The starting design was a 122-residue nanobody against a YCII-related domain-containing protein from Sordariomycetes. All structures and changes in binding described here came from computational modelling, and none were measured. Numbering is sequential along each chain, with no antibody scheme applied.

Target sequence: MATAPRSYEFVLVIPDKPGPEVRAKRLEVRPYHFSDMNPSLKDGWLKMGGGLLNEIPEDDNDANTYDFAGSIMVLVAESKEDAINKIKDDIYVRAGVWDLEKAQVYPFKKGFRFP

Starting nanobody: EVQLQASGGGLVQAGGSLRLSCAASGSGWSIVTAAWYRQSPGKERELVAKSRYEDKSYADSVKGRFTISNDAAKNTVDLQMNSLKPEDTAVYYCNAVPVREDGGLIEETDVWGQGTQVTVSS

Backbone model:
């Protein structure tokens, strides 16, 4: 049965690889990660992105002090595989920050978002 | 908000060396892509060297002679030019793509520095 590709929102929970050297690398390449994401924000398929933290930070004004666990991404894709393909070339993957093998990917039915 | 200032041009004899420097000013942003272009009279501006993180590329005419480097901590982009030839005579321009440190959207707009003249005499 052939069906047209269907776009849907996916949530991706992408853990960082372990170790303090990975956190240092994440901070080093973070500007390039933002640059990698900018066109997809303009094109509308990246709906949300953010850092996941192991603990609530004591100083919420300095990302250099955050205890990053990984990232969360909400994006439009045609499948789980397509969702991974959209981020596989991100600097966080190439620099060894994200552990894509452990990523959790689910179709996401949005419900509520409050200001 | 981001401003680039190029320096280091001048007159040099063929075979000599020159180092161009491009300093970026302003706060709240980082440079993720940087490049040097050059333009001779009557010709179109051409890309000479480009750098993004650890990825660097060069025009065929300068490979092995020119080296681009950038220092994110100093917000500088340098072009080391060795074994200069009269054909390298041109006005050199630096170009950079900034990103905001808070992750805000960037409208694409790259920023250009003023040109600096390089003249290579035979």
């Amino acid at each position: 049965m052939a069906t047209a590709p269907r776009s849907y929102e996916f949530v991706l929970v992408i853990p960082d690889k372990p170790g303090p050297e990975v956190r240092a690398k994440r901070l080093e390449v973070r500007p390039y990660h933002f640059s990698d994401m900018n066109p997809s924000l303009k094109d509308g398929w990246l709906k949300m992105g953010g850092g996941l933290l192991n603990e609530i930070p004591e100083d919420d004004n300095d990302a250099n002090t955050y205890d990053f666990a990984g990232s969360i991404m909400v994006l439009v894709a045609e499948s789980k595989e397509d969702a991974i393909n959209k981020i596989k070339d991100d600097i966080y993957v190439r620099a060894g920050v994200w552990d894509l093998e452990k990523a959790q990917v689910y179709p996401f039915k949005k419900g509520f978002r409050f200001p | 908000e981001v401003q680039l200032q190029a320096s280091g041009g001048g007159l040099v004899q063929a075979g000599g060396s020159l180092r161009l420097s491009c300093a970026a000013s302003g706060s709240g942003w980082s440079i993720v892509t940087a490049a040097w272009y050059r333009q001779s009279p009557g010709k179109e501006r051409e890309l000479v060297a480009k750098s993004r993180y650890e990825d660097k590329s060069y025009a065929d005419s300068v490979k092995g002679r020119f080296t681009i480097s950038n220092d994110a901590a100093k917000n500088t982009v340098d072009l080391q030019m060795n074994s200069l030839k009269p054909e390298d005579t041109a006005v050199y321009y630096c170009n950079a793509v900034p990103v905001r440190e808070d992750g805000g959207l960037i409208e694409e707009t790259d920023v250009w520095g003023q040109g600096t003249q390089v003249t290579v005499s035979s």

All three CDRs met a largely helical patch of the target. In CDR1, Ser30 and Val32 lay against target Pro31, with Val32 also reaching Tyr32 and Ser35. In CDR2, Arg52 rested on target Tyr32, hydrogen-bonded to Ser35 and formed a salt bridge with Asp36. Its neighbour Tyr53 hydrogen-bonded to target Lys25 and Glu28 and packed against Val29, Tyr32 and Ile91. In CDR3, Val99 touched target Pro31 and Ser35, Leu105 touched Leu41, and Ile106 made a backbone hydrogen bond with Asn38.

Each round mutated the incumbent, the best design up to that point. Mutations always refer to the binder.

## Round 1

Leu105Ile left predicted affinity essentially unchanged. The side chain traded target Leu41 for Pro39, apparently one hydrophobic contact for another of similar worth. The starting design remained the incumbent.

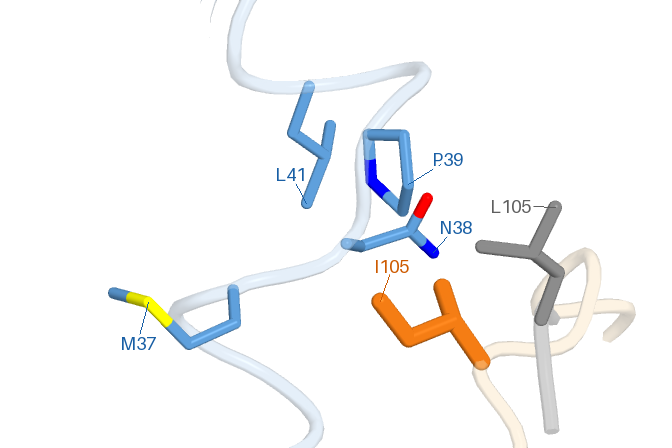
Leu105Ile near target Met37, Asn38, Pro39 and Leu41, with the old side chain gray, the new one orange and target residues blue. Dashes in these pictures mark polar contacts in a single prediction; the description keeps to bonds found in a majority of the models.

## Round 2

Gly103Phe performed on a par with the incumbent in silico and was not kept. Like the glycine, the new ring only grazed target Phe34, so its bulk added little packing. Binder Tyr53 lost its hydrogen bond to target Lys25.

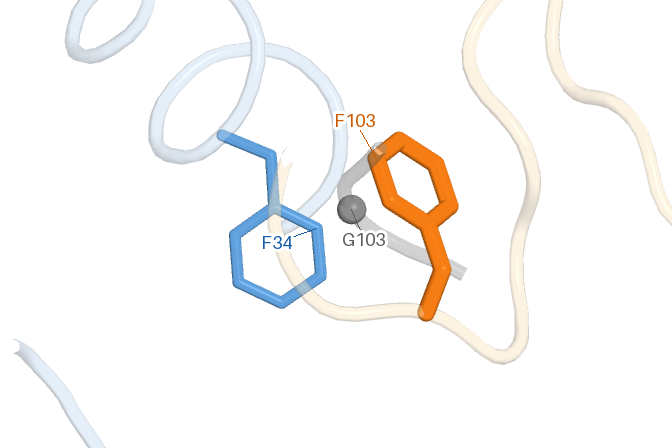
Gly103Phe beside target Phe34.

## Round 3

With Ser30Gly and Val99Ser, predicted affinity fell. The variant could not be placed reliably on the target. Both original residues had touched target Pro31, so stripping side-chain surface from around that nonpolar ring was a plausible cause.

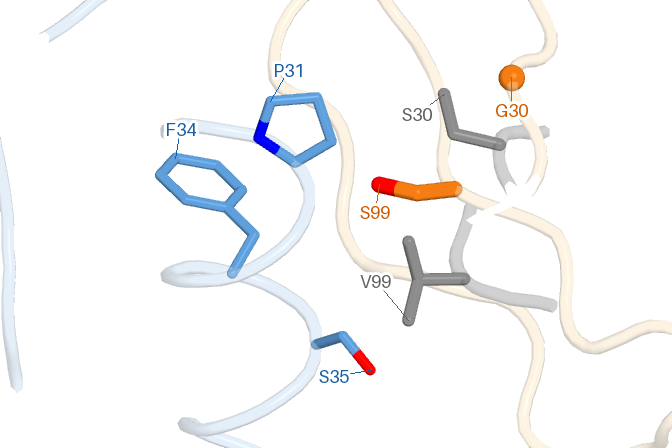
Val99Ser and Ser30Gly with target Pro31, Phe34 and Ser35.

## Round 4

Gly103Met and Glu107Gln made no appreciable difference in silico and were dropped. Faint contacts with target Phe34 and Lys42 disappeared, as did binder Leu105's packing and Ile106's backbone hydrogen bond, suggesting that these were dispensable.

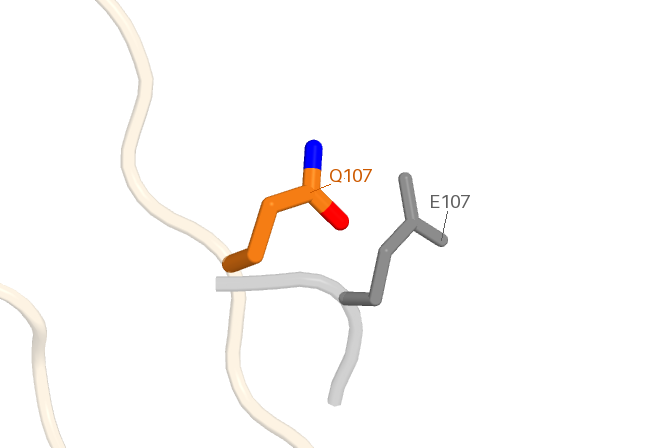
Glu107Gln, with the incumbent laid onto the variant's pose and no target residue close enough to draw.

## Round 5

The combination of Ser30Gln, Val99Met, Glu107Gln and Glu108Asp underperformed in silico. No trustworthy pose emerged. Longer side chains at 30 and 99 may have fitted target Pro31 poorly, though the two glutamates, which had only brushed target Lys42, changed too.

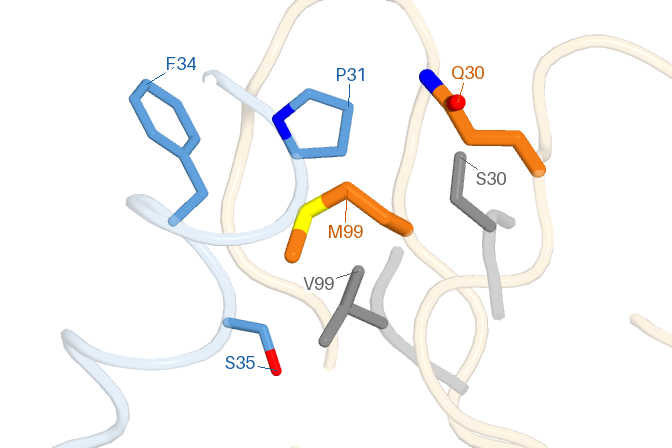
Val99Met and Ser30Gln with target Pro31, Phe34 and Ser35.

## Round 6

Glu54Lys, Lys56Thr, Glu101Gln and Leu105Gln together raised predicted affinity, making this the new incumbent. Glu101 had skimmed target Arg30 and Phe34, whereas Gln101 formed a backbone hydrogen bond with Arg30. Binder Ile106 gained packing on target Met37 but lost its bond to Asn38.

Other changes looked unhelpful. Lys54 sat near the like charge of target Lys25, Gln105 gave up target Leu41, and binder Tyr53 and Val99 let go of target Lys25 and Ser35, respectively. Position 56 stayed out of contact. No single mutation could be credited.

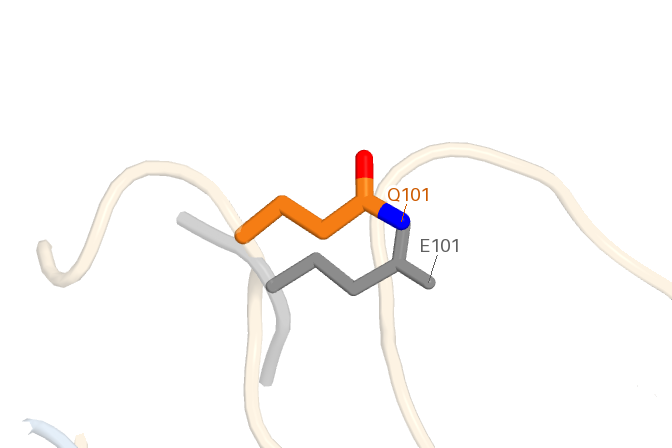
Glu101Gln, with no target residue close enough to draw.

## Round 7

Thr109Val outperformed the incumbent in silico and replaced it. Neither residue held a steady contact, so the effect was probably indirect, perhaps through the shape of CDR3. Binder Gln101 exchanged its bond to target Arg30 for packing on Phe34, Glu108 settled against target Ser35, and framework Asn70 gained a hydrogen bond to target Tyr32.

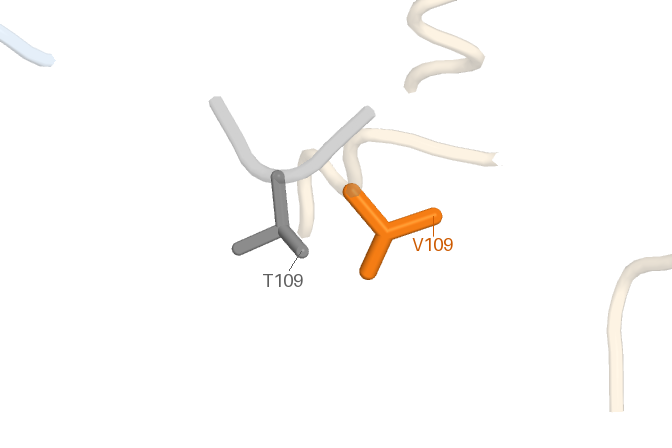
Thr109Val, with no target residue within drawing range.

## Round 8

Predicted affinity fell with Gln105Ile. Neither side chain engaged the target steadily, so the added hydrophobic surface found no lasting partner. Binder Asn70 lost its bond to target Tyr32, but the contacts otherwise explained little.

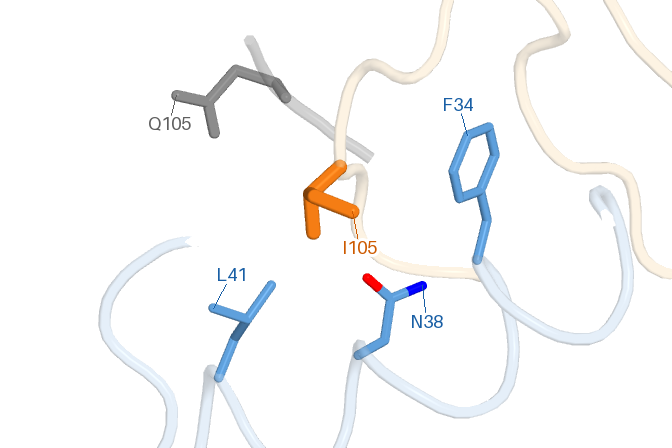
Gln105Ile near target Phe34, Asn38 and Leu41.

## Round 9

Ser30Pro, Arg52Tyr, Val99Ala and Ile106Tyr lowered predicted affinity sharply. The pose shifted, with Pro30 leaving target Pro31 and Ala99 scarcely reaching it. Tyr52 hydrogen-bonded to target Asp36 and Arg94, but a neutral ring could not preserve the salt bridge. Tyr106 extended from target Phe34 and Asn38 to Met37 and Pro39. The new contacts apparently did not compensate for those lost.

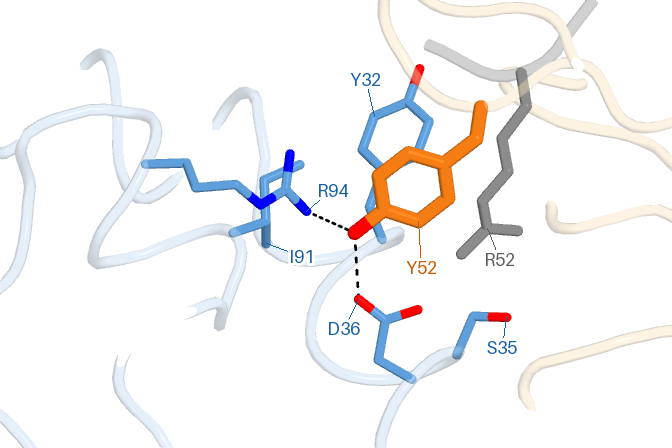
Arg52Tyr with target Tyr32, Ser35, Asp36, Ile91 and Arg94.

## Round 10

A variant carrying Ser30Asn, Val32Glu, Tyr53Leu and Ile106Thr underperformed badly in silico. Its placement was uncertain. Glu32 put a charge where valine had packed on target Pro31 and Tyr32, and Leu53 lacked the hydroxyl for bonding to target Glu28. Either could have contributed, as could the changes at 30 and 106.

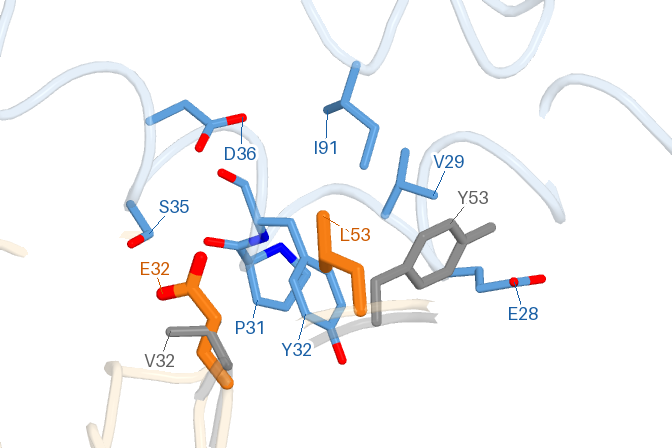
Tyr53Leu and Val32Glu, laid onto the incumbent's pose, with target Glu28, Val29, Pro31, Tyr32, Ser35, Asp36 and Ile91.

## Round 11

Arg52Tyr with Ile106Val brought a steep fall in predicted affinity. Tyr52 still packed on target Tyr32 and hydrogen-bonded to its backbone and to Asp36, but the salt bridge and the bond to Ser35 were gone. The smaller Val106 kept target Phe34 and lost Asn38. Both losses were plausible causes.

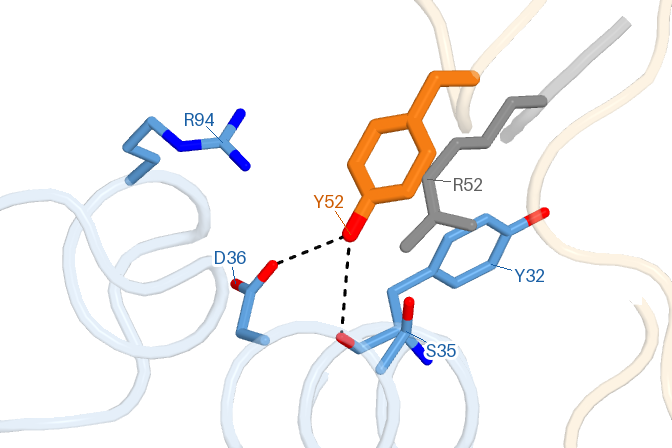
Arg52Tyr with target Tyr32, Ser35, Asp36 and Arg94.

## Round 12

Ile31Thr, Arg52Tyr, Ile106Tyr and Glu108Tyr fell far behind the incumbent in silico. In a shifted pose, Tyr52 again replaced the salt bridge with hydrogen bonds, and Tyr106 bonded to the backbone of target Phe34. Glu108 had hydrogen-bonded to target Ser35 and Asn38, while Tyr108 held only the Asn38 bond. CDR1 loosened around target Pro31 and Ser35, suggesting that the three rings were accommodated at the expense of the original fit.

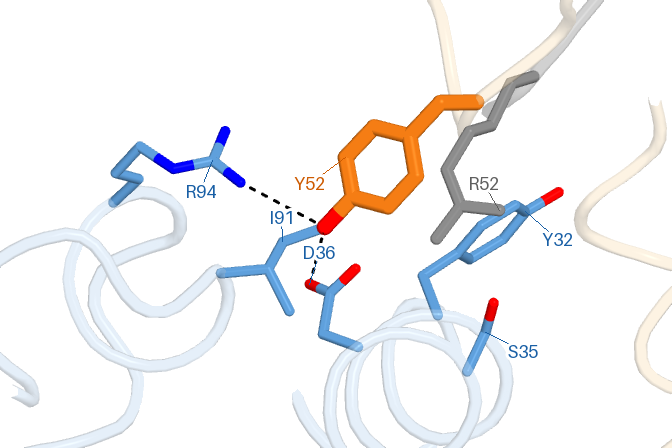
Arg52Tyr among target Tyr32, Ser35, Asp36, Ile91 and Arg94.

## Round 13

Under Tyr53Ile, Gln101Asp, Ile106Tyr and Glu108Ser, predicted affinity fell markedly. Ile53 kept target Tyr32 and Ile91 but lost Glu28 and Val29, consistent with its shorter reach and missing hydroxyl. Asp101 left target Phe34, Ser108 bonded only to Asn38, and Tyr106 moved toward Arg30 and Pro31. As the pose shifted, binder Arg52 also lost its hold on target Tyr32 and Ser35.

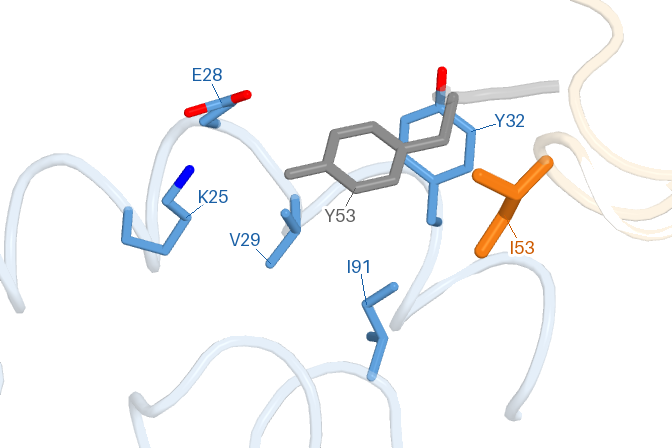
Tyr53Ile with target Lys25, Glu28, Val29, Tyr32 and Ile91.

## Round 14

Ile31Leu and Ile106Phe underperformed by a wide margin in silico. Position 31 grazed target Tyr32 both before and after. Phe106 left target Phe34 for Met37, Asn38 and Pro39, while binder Gln101 lost Phe34 and Val99 lost Pro31, both on the target. The larger ring may have displaced CDR3, although it was not tested alone.

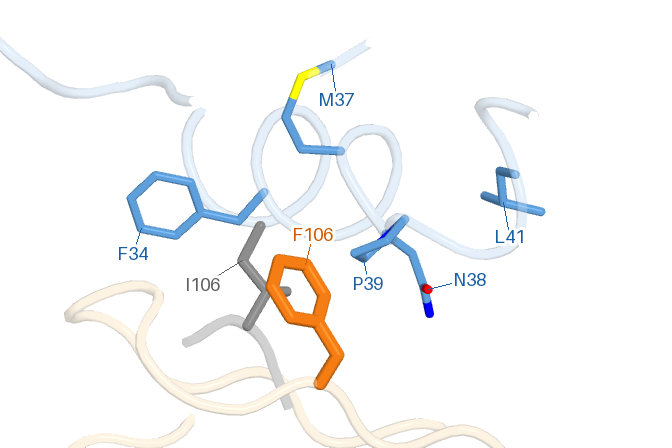
Ile106Phe with target Phe34, Met37, Asn38, Pro39 and Leu41.

## Round 15

Val32Ile, Tyr53Phe, Ile106Phe and Glu108Asn caused a large fall in predicted affinity. Modelling did not settle on a pose. Though modest individually, the mutations removed the hydroxyl suited to target Glu28, shortened a partner of Ser35 and Asn38, and enlarged two packing residues at once.

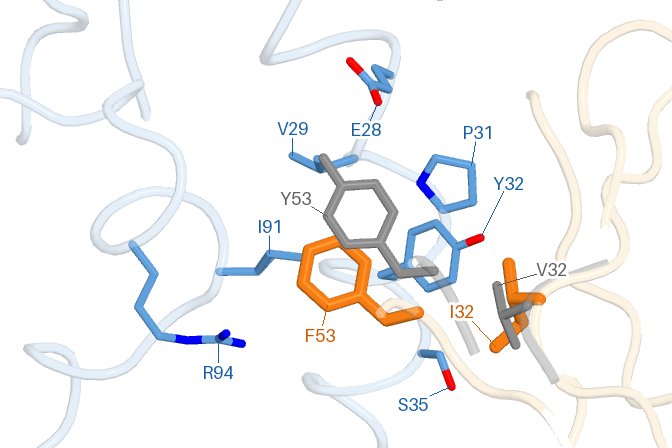
Tyr53Phe and Val32Ile with target Glu28, Val29, Pro31, Tyr32, Ser35, Ile91 and Arg94.

## Round 16

With Arg52Ser, Val99Ser, Ile106Gln and Glu108Gln, the design fared far worse in silico. It adopted a different pose, in which the short serines hardly reached target Asp36 and Pro31. Both glutamines lay on target Phe34, and the hydrogen bonds from position 108 vanished. Probably too few anchors remained to hold the original orientation.

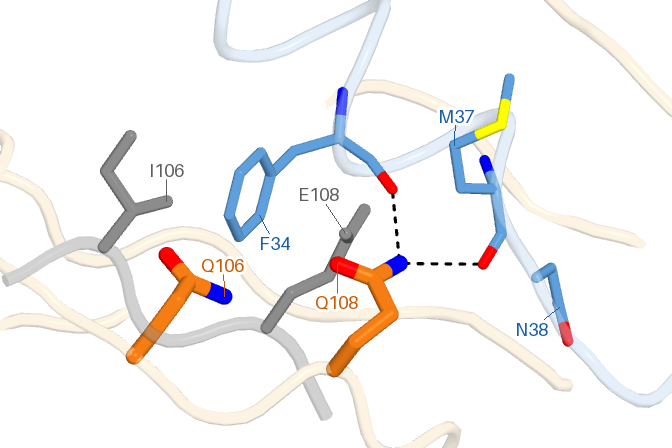
Glu108Gln and Ile106Gln with target Phe34, Met37 and Asn38, the incumbent laid onto the variant's pose.

## Round 17

Tyr53Pro sent predicted affinity down steeply. No dependable pose was found. Proline lacks both the hydroxyl that suited target Glu28 and the aromatic ring that covered Val29, Tyr32 and Ile91, and it may also have distorted CDR2. As a lone mutation, it directly showed this position's sensitivity.

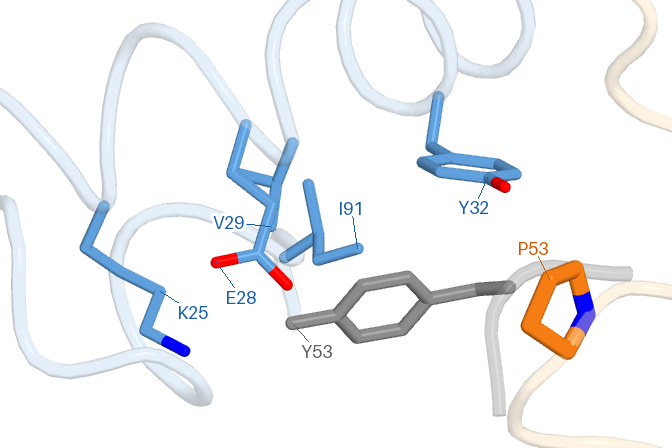
Tyr53Pro with target Lys25, Glu28, Val29, Tyr32 and Ile91.

## Round 18

Predicted affinity rose with Asp102Arg and Val109Thr, and the variant became the incumbent. Neither position contacted the target steadily before or after. Because Thr109 was restored, this was the round 6 design plus Asp102Arg, which pointed to the arginine as the useful change. The contacts did not explain why, though loop conformation or longer-range electrostatics were possibilities.

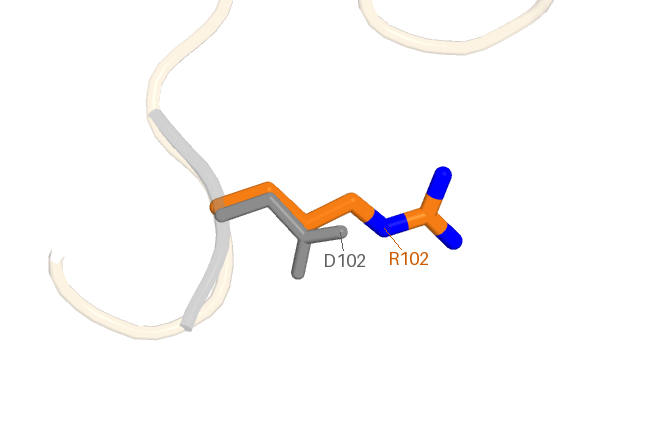
Asp102Arg, with no target residue near enough to draw.

## Round 19

Ser30Thr, Thr33Tyr, Ser57Glu and Gln101Glu heavily underperformed the incumbent in silico. Thr30 still touched target Pro31, Glu101 still lay on target Phe34, and positions 33 and 57 remained out of contact. The contacts therefore left the loss unexplained, and the two added negative charges were only a suspect.

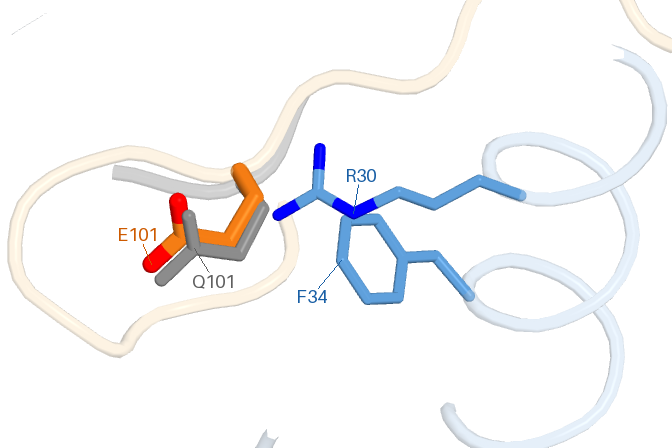
Gln101Glu with target Arg30 and Phe34.

## The resulting design

The round 18 design was the best overall, with predicted affinity far above the start and a moderately confident modelled interface. It carried Glu54Lys, Lys56Thr, Glu101Gln, Asp102Arg and Leu105Gln.

Final nanobody: EVQLQASGGGLVQAGGSLRLSCAASGSGWSIVTAAWYRQSPGKERELVAKSRYKDTSYADSVKGRFTISNDAAKNTVDLQMNSLKPEDTAVYYCNAVPVRQRGGQIEETDVWGQGTQVTVSS

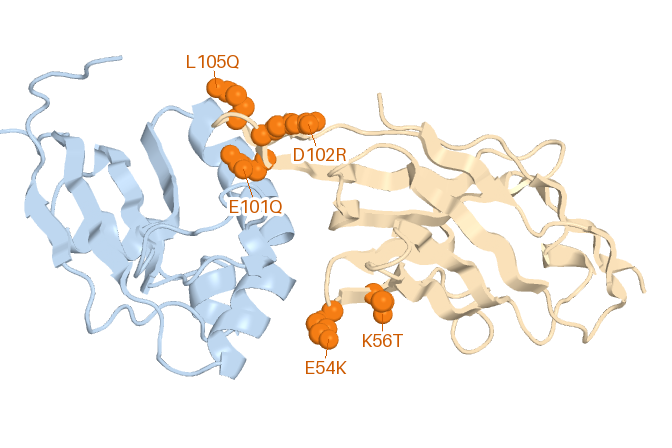
The final complex, with the target pale blue, the binder pale orange and side chains that differ from the start as orange spheres.

## What the target wants

The predictions favored keeping two CDR2 anchors. Tyr53 supplied a ring for target Val29, Tyr32 and Ile91 and a hydroxyl for Glu28. Arg52 supplied a long, positive side chain that spanned target Tyr32, Ser35 and Asp36.

Around target Pro31, they favored compact residues: binder Ser30, Val32 and Val99. In CDR3, they favored neutral Gln101 on target Phe34, aliphatic Ile106 against Phe34, Asn38 and Leu41, and Glu108 hydrogen-bonding to Ser35 and Asn38. The gains came from mutations around this core, and the two that added net positive charge as sets, in rounds 6 and 18, left its anchors in place.

The predictions argued against replacing Tyr53, giving up the Arg52 salt bridge, putting aromatic rings at 106 or resizing the residues around target Pro31. Of these, only the sensitivity of Tyr53 was shown by a single mutation, while the rest were inferred from combinations.